Scientist: The target is LgtD from Neisseria: MQPLVSVLICAYNVEKYFAQSLSAVVGQTWRNLDILIVDDGSTDGTPAIARRFQEQDGRIRIISNPRNLGFIASLNIGLDELAKSGGGGGIYCAHRCRRYCLPRLD

The starting nanobody, numbered sequentially, is: QWQLVESGGGLVQAGGSLRLSCTASGFTFSINRMGWYRQTAGNEREWVAFITVKGLPIYADSVKGRFTISRDNAKNTVYLQMNSLKPEDTAVYYCATQSVRRPIEMSWGQGTPVTVSS

Co-folded model of the target and the binder:
């Protein structure tokens, strides 16, 4: 039995790398994931990529900020959402906003 | 179906205060972030504030320090306390939420008009 692991991804204008990063997350051998994407008001193809992955993977949830609010705000928004979603029994993996919101998930 | 009903709008003099309310039904209020938007004639709706599921408020720069958003999950209600009102705050105010499953789909109320006289 796999305990739930929550994955928080904060994204801002990362269209060039986002599909590759999401592919790595959805392909993890740990299958019991709650994947929350916080799109921080991206102006490029980032939101469209997030939606395409969500359509194919029911573990993905998306929050869209009304504009770029910054990494700290996006992190807090995402952590607040995860606290409500299932009792918080997982390992959290944080992603930063802006160009480098895609850390390695190991 | 998700329903949002705003109330509390009206006419007020500049420097005055109003408290808007939005009562929600048809969804689990406690697990959705709630927001307020406003719209003047001929313009797009402008974001004003939202509040997260745990109660973290976030404000647009134009209203920081004057407006306070809060929520009461027991009453399925989100509030906007508007103090130090200015004529430029005149607008129709909309309560809003969005599904985390379809984030481009906003659910809106019918709006409550606010007029701030100079």
């Amino acid at each position: 039995m796999q305990p739930l692991v929550s994955v928080l991804i904060c994204a801002y204008n990362v269209e060039k790398y986002f599909a590759q990063s999401l592919s790595a997350v959805v392909g993890q051998t740990w299958r019991n994931l709650d994947i929350l994407i916080v799109d921080d008001g991206s102006t490029d193809g980032t939101p469209a990529i997030a939606r395409r992955f969500q359509e194919q993977d029911g573990r993905i949830r998306i929050i869209s900020n009304p504009r770029n609010l910054g990494f700290i705000a996006s992190l807090n928004i995402g952590l607040d959402e995860l606290a409500k979603s299932g009792g918080g029994g997982g390992i959290y993996c944080a992603h930063r906003c802006r160009r480098y919101c895609l850390p390695r998930l190991d | 179906q998700w329903q949002l009903v705003e109330s509390g709008g009206g006419l007020v003099q500049a420097g005055g205060s109003l408290r808007l309310s939005c009562t929600a039904s048809g969804f689990t209020f406690s697990i959705n972030r709630m927001g307020w938007y406003r719209q003047t004639a001929g313009n797009e709706r402008e974001w004003v504030a939202f509040i997260t599921v745990k109660g973290l408020p976030i404000y647009a720069d134009s209203v920081k320090g004057r407006f306070t958003i809060s929520r009461d999950n027991a009453k399925n209600t989100v509030y906007l306390q508007m103090n130090s009102l200015k004529p430029e705050d005149t607008a129709v105010y909309y309560c809003a939420t969005q599904s985390v499953r379809r984030p481009i789909e906003m659910s809106w109320g019918q709006g409550t008009p606010v007029t701030v006289s100079s």

Colleague: All structures and binding effects here are computed predictions, not measurements.

Scientist: The first trial changes I to D at position 31, a CDR1 site with no steady target contact. True or false: this favors binding.

Colleague: True, by a large predicted margin, making this the incumbent. D31 forms a backbone hydrogen bond to target K84, and binder K54 now meets target A83. A negative charge near that target lysine may help.

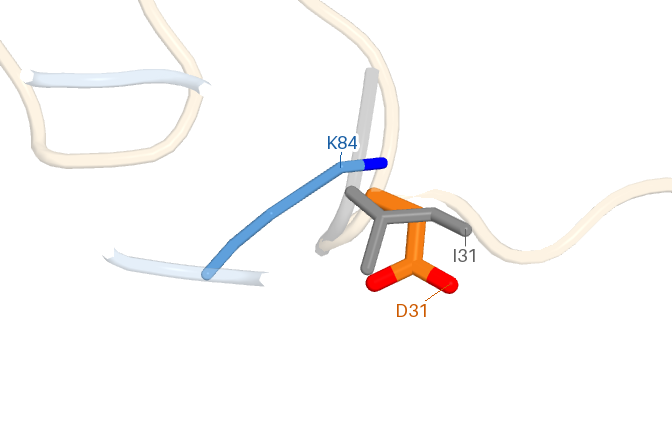
I to D at position 31 beside target K84, with the old side chain gray, the new orange and the target blue. In every panel, a dashed line is a polar contact in that particular model; the text follows the consensus of the predictions, so the two can differ.

Scientist: In CDR2, T52 touches and hydrogen-bonds to target D80. Should I expect T to I at position 52 to boost binding?

Colleague: No, expect a steep decline. No reliable pose emerges, plausibly because isoleucine lacks a hydroxyl to offer the aspartate.

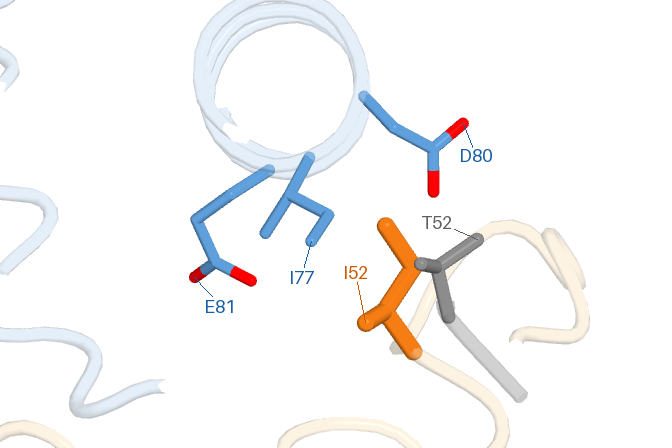
T to I at position 52, with target I77, D80 and E81.

Scientist: Binder V53 touches target K84 and makes a backbone hydrogen bond to D80. In CDR3, R101 hydrogen-bonds to target G58's backbone and lies against R61. Does V to N at position 53 with R to Q at position 101 weaken binding?

Colleague: Yes, greatly, in the prediction. The binder's placement becomes uncertain, and neither mutation can be blamed alone.

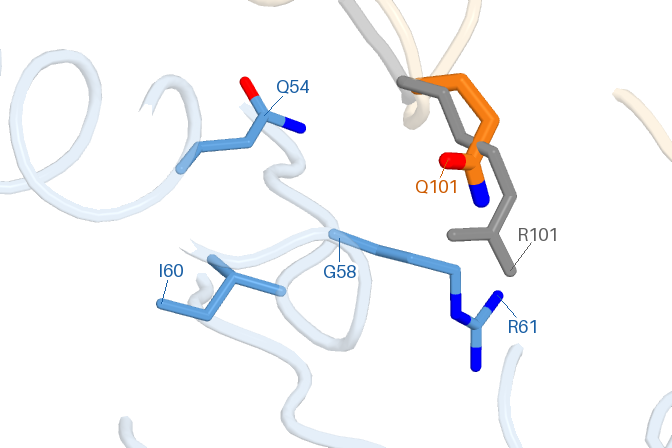
R to Q at position 101, with target G58 and R61.

Scientist: That R101 contact puts two positive charges together. True or false: R to S at position 101 favors binding.

Colleague: False; predicted binding falls. Serine only grazes target Q54. Arginine's reach to the target backbone apparently outweighs any repulsion.

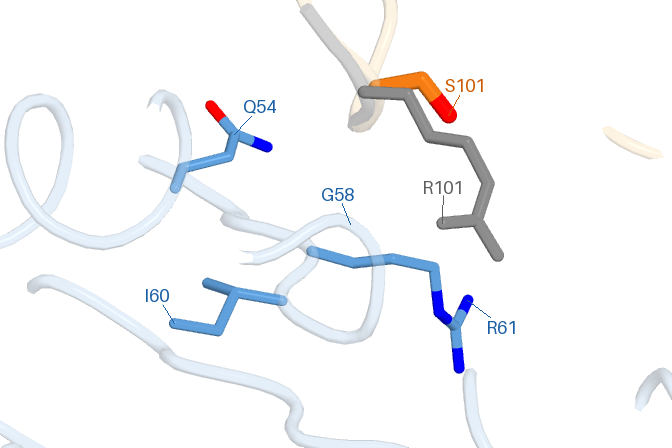
R to S at position 101, with target Q54, G58 and R61.

Scientist: Binder V100 rests against target R61 and I62, with backbone hydrogen bonds to Q54 and I62. Should I expect V to R at position 100 to boost binding?

Colleague: No, expect a large drop, with no dependable pose. Arginine may be too bulky and too positive beside target R61.

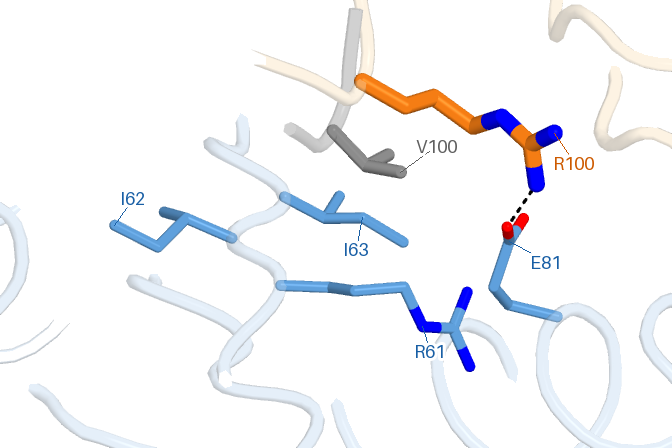
V to R at position 100, with target R61 and I62.

Scientist: Binder K54 touches target D80, A83 and K84, with a backbone hydrogen bond to D80; binder I104 touches target Q54. Does K to R at position 54 with I to N at position 104 weaken binding?

Colleague: Yes, it is predicted to. R54 gains a salt bridge to target D80 but leaves K84. N104 shifts to target R51, binder P103 meets target R51 and I62, and binder R102 loses target Q54 and E55. The CDR3 rearrangement may cost more than the bridge provides.

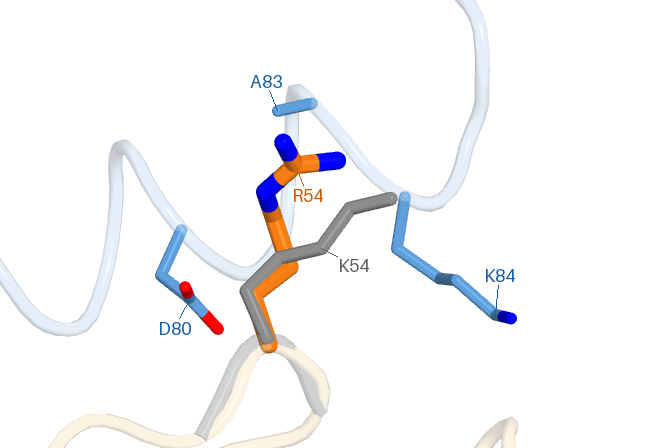
K to R at position 54, with target D80, A83 and K84.

Scientist: Binder L56 touches target N76, and binder R102 touches target Q54 and E55. True or false: L to F at position 56 with R to D at position 102 favors binding.

Colleague: False; modelled binding is far poorer, with no trustworthy pose. Aspartate could repel target E55, or phenylalanine could crowd the helix.

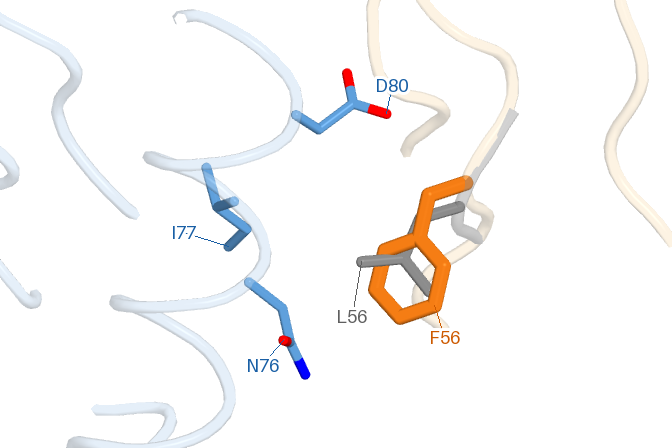
L to F at position 56, with target N76, I77 and D80.

Scientist: Binder D31 bonds to target K84, and L56 still meets target N76. Should I expect D to I at position 31 with L to M at position 56 to boost binding?

Colleague: No, expect a sharp decline. I31 keeps the backbone bond and leans on target K84, while M56 reaches target N76 and I77. These contacts don't explain the loss; removing the negative charge might.

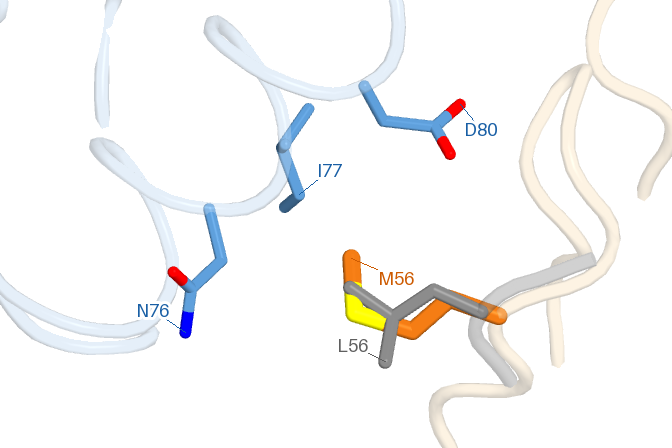
L to M at position 56, with target N76 and I77.

Scientist: Near D31's bond to target K84, binder R33 hydrogen-bonds to target S64's backbone. Does D to G at position 31 with R to L at position 33 weaken binding?

Colleague: Yes, the predicted loss is large and the pose unresolved. Leucine's side chain cannot hydrogen-bond, and glycine may loosen CDR1.

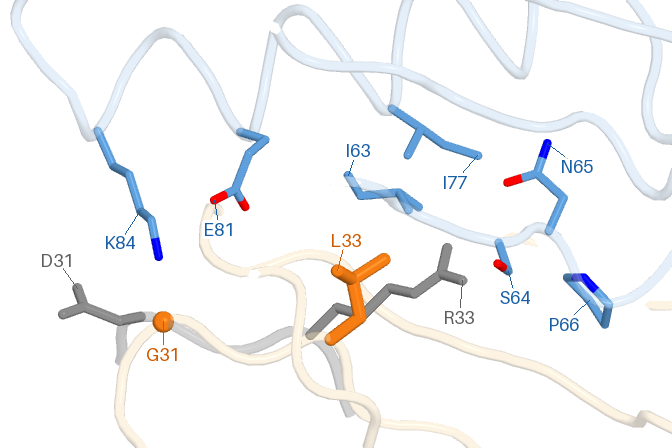
D to G at position 31 and R to L at position 33, with target S64, N65 and K84.

Scientist: Binder F50 sits against target P66, L69 and I77, while R101 engages target G58 and R61. True or false: F to V at position 50 with R to H at position 101 favors binding.

Colleague: False; computed binding is much worse. The binder adopts another pose, where V50 just brushes target L75 and L79 and H101 has no consistent partner. Valine may be too small for the original hydrophobic patch, though either mutation could contribute.

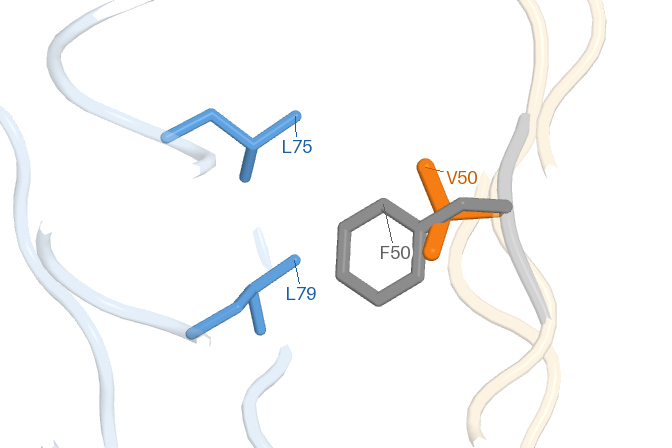
F to V at position 50, with target L75 and L79 and the old binder overlaid on the new pose.

Scientist: Binder R33 bonds to target S64, and K54's backbone to target D80. Should I expect R to L at position 33 with K to P at position 54 to boost binding?

Colleague: No, expect a major decline, without a credible pose. Proline has no backbone NH, so both hydrogen bonds may be lost.

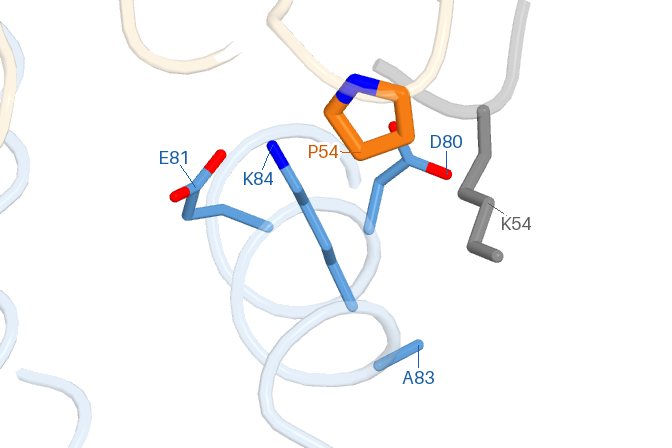
K to P at position 54, with target D80, A83 and K84.

Scientist: Binder V100 pairs backbones with target I62, and I104 touches target Q54. Does V to P at position 100 with I to Y at position 104 weaken binding?

Colleague: Yes, severely, as modelled. No clear placement emerges. Proline might distort the pairing, or tyrosine might not fit.

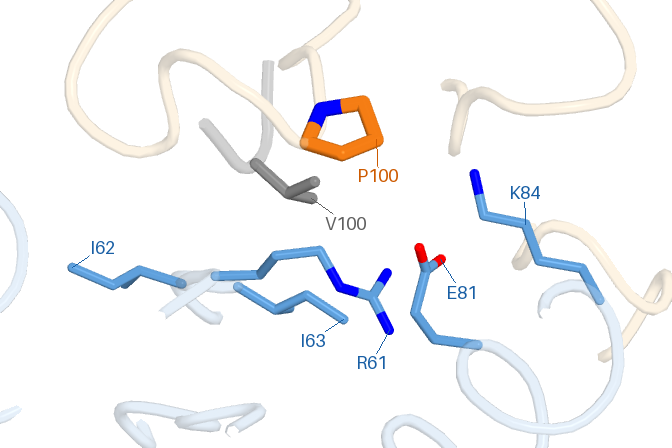
V to P at position 100, overlaid on the earlier pose, with target R61, I62 and I63.

Scientist: Binder K54 contacts target D80, A83 and K84, and L56 contacts target N76. True or false: K to N at position 54 with L to R at position 56 favors binding.

Colleague: True; predicted binding improves, and both join D31 in the incumbent. N54 touches target D80, while R56 retains target N76 and adds a salt bridge to D80. That bridge may outweigh the backbone bonds lost at binder positions 31, 53 and 54, though neither mutation is tested alone.

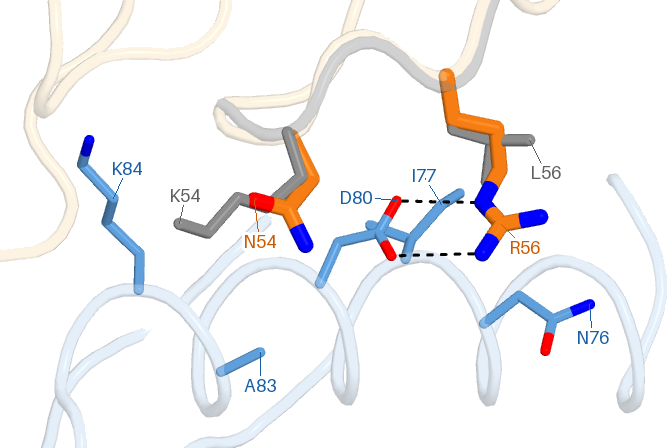
K to N at position 54 and L to R at position 56, with target N76 and D80.

Scientist: Binder R101 still engages target G58 and R61. Should I expect R to T at position 101 to boost binding?

Colleague: No, expect a decline. Threonine stays against target R61 but loses the G58 bond, probably because it is too short.

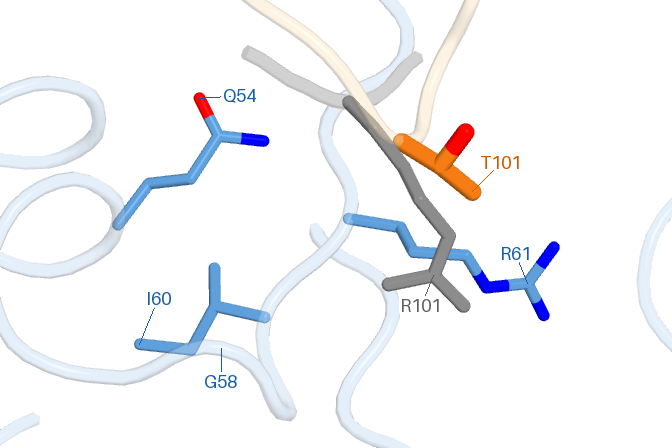
R to T at position 101, with target G58 and R61.

Scientist: Binder R56 touches target N76 and bridges to D80. Does R to K at position 56 weaken binding?

Colleague: Yes, according to the prediction. Lysine skims target N76 and loses the bridge, although binder N54 gains hydrogen bonds to target D80. Arginine's reach and shape seem to matter beyond its charge.

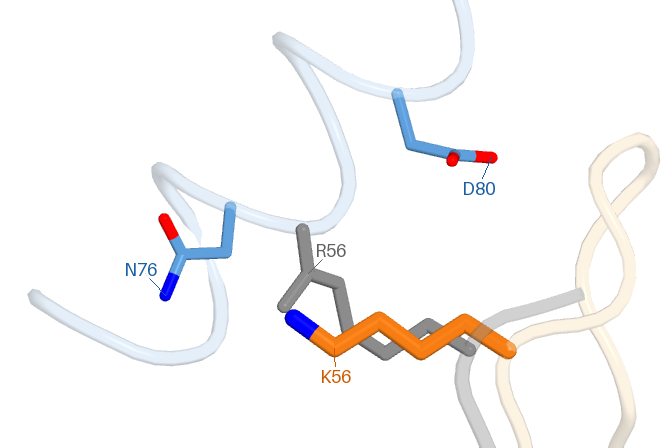
R to K at position 56, with target N76 and D80.

Scientist: In CDR3, Q98 grazes target S64 and I104 meets target Q54. True or false: Q to S at position 98 with I to Y at position 104 favors binding.

Colleague: False; predicted binding drops steeply, leaving the pose uncertain. Tyrosine's bulk is again a suspect, though unisolated.

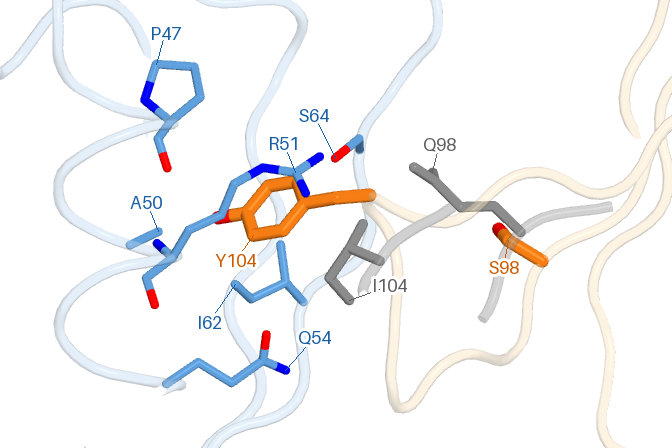
Q to S at position 98 and I to Y at position 104, overlaid on the earlier pose, with target R51, Q54 and S64.

Scientist: Binder V100 retains its backbone bonds to target Q54 and I62. Should I expect V to P at position 100 alone to boost binding?

Colleague: No, expect a large decline. Proline touches target R61 and I63 and keeps the I62 bond, but loses the Q54 bond, plausibly for lack of an NH. Binder R56 and R102 also lose packing against target D80 and E55, respectively.

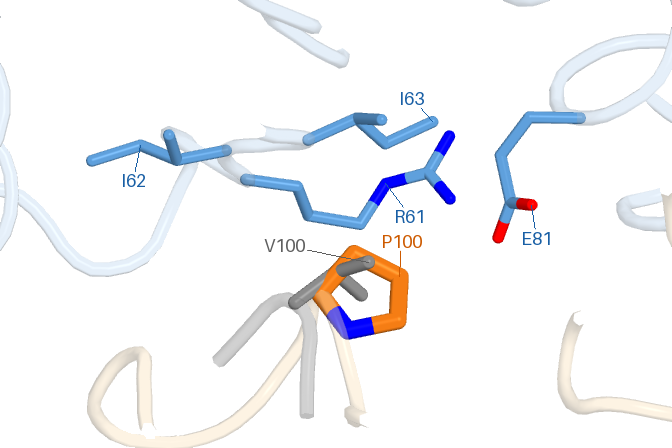
V to P at position 100, with target R61, I62 and I63.

Scientist: With V100 against target R61 and I62, and I104 against target Q54, does V to T at position 100 with I to M at position 104 weaken binding?

Colleague: No, predicted binding strengthens, and both are kept. Threonine, shaped like valine, preserves its contacts, while M104 moves onto target I62. Flexible methionine may suit that hydrophobic partner, but the gain belongs to the pair.

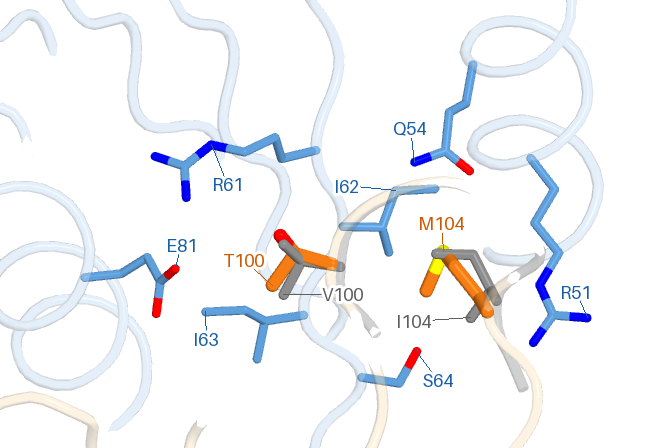
V to T at position 100 and I to M at position 104, with target Q54, R61 and I62.

Scientist: Which design is best overall?

Colleague: The one carrying D31, N54, R56, T100 and M104, predicted to bind far better than the start, with a confidently modelled interface: QWQLVESGGGLVQAGGSLRLSCTASGFTFSDNRMGWYRQTAGNEREWVAFITVNGRPIYADSVKGRFTISRDNAKNTVYLQMNSLKPEDTAVYYCATQSTRRPMEMSWGQGTPVTVSS

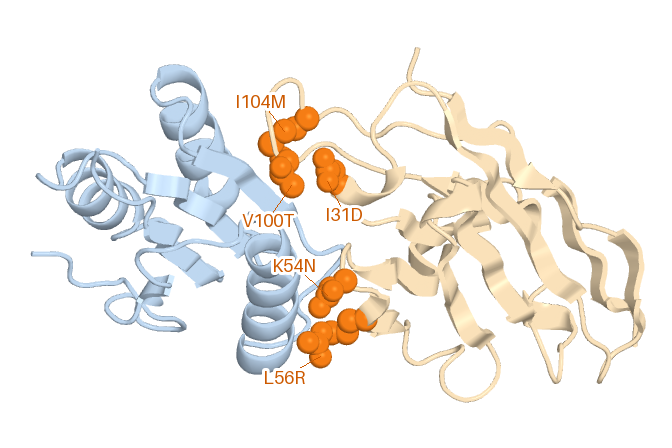
The whole final complex, target pale blue and binder pale orange, with side chains that differ from the start as orange spheres.

Scientist: What does this target want from a binder?

Colleague: Along the target helix bearing D80 and K84, the predictions favor aspartate at binder position 31, threonine's hydroxyl at 52, and arginine at 56 alongside N54. The binder's aromatic W47 and F50 cover the patch of target P66, L69 and I77. Binder R33 hydrogen-bonds to target S64 and N65, and binder D61 bridges to target R67.

Around target R61 and I62, they favor a small branched residue with a backbone NH at binder position 100, arginine at 101, and methionine at 104 paired with T100. They disfavor proline or arginine at 100, shorter residues at 101, isoleucine at 52, lysine at 56 and, less certainly, tyrosine at 104.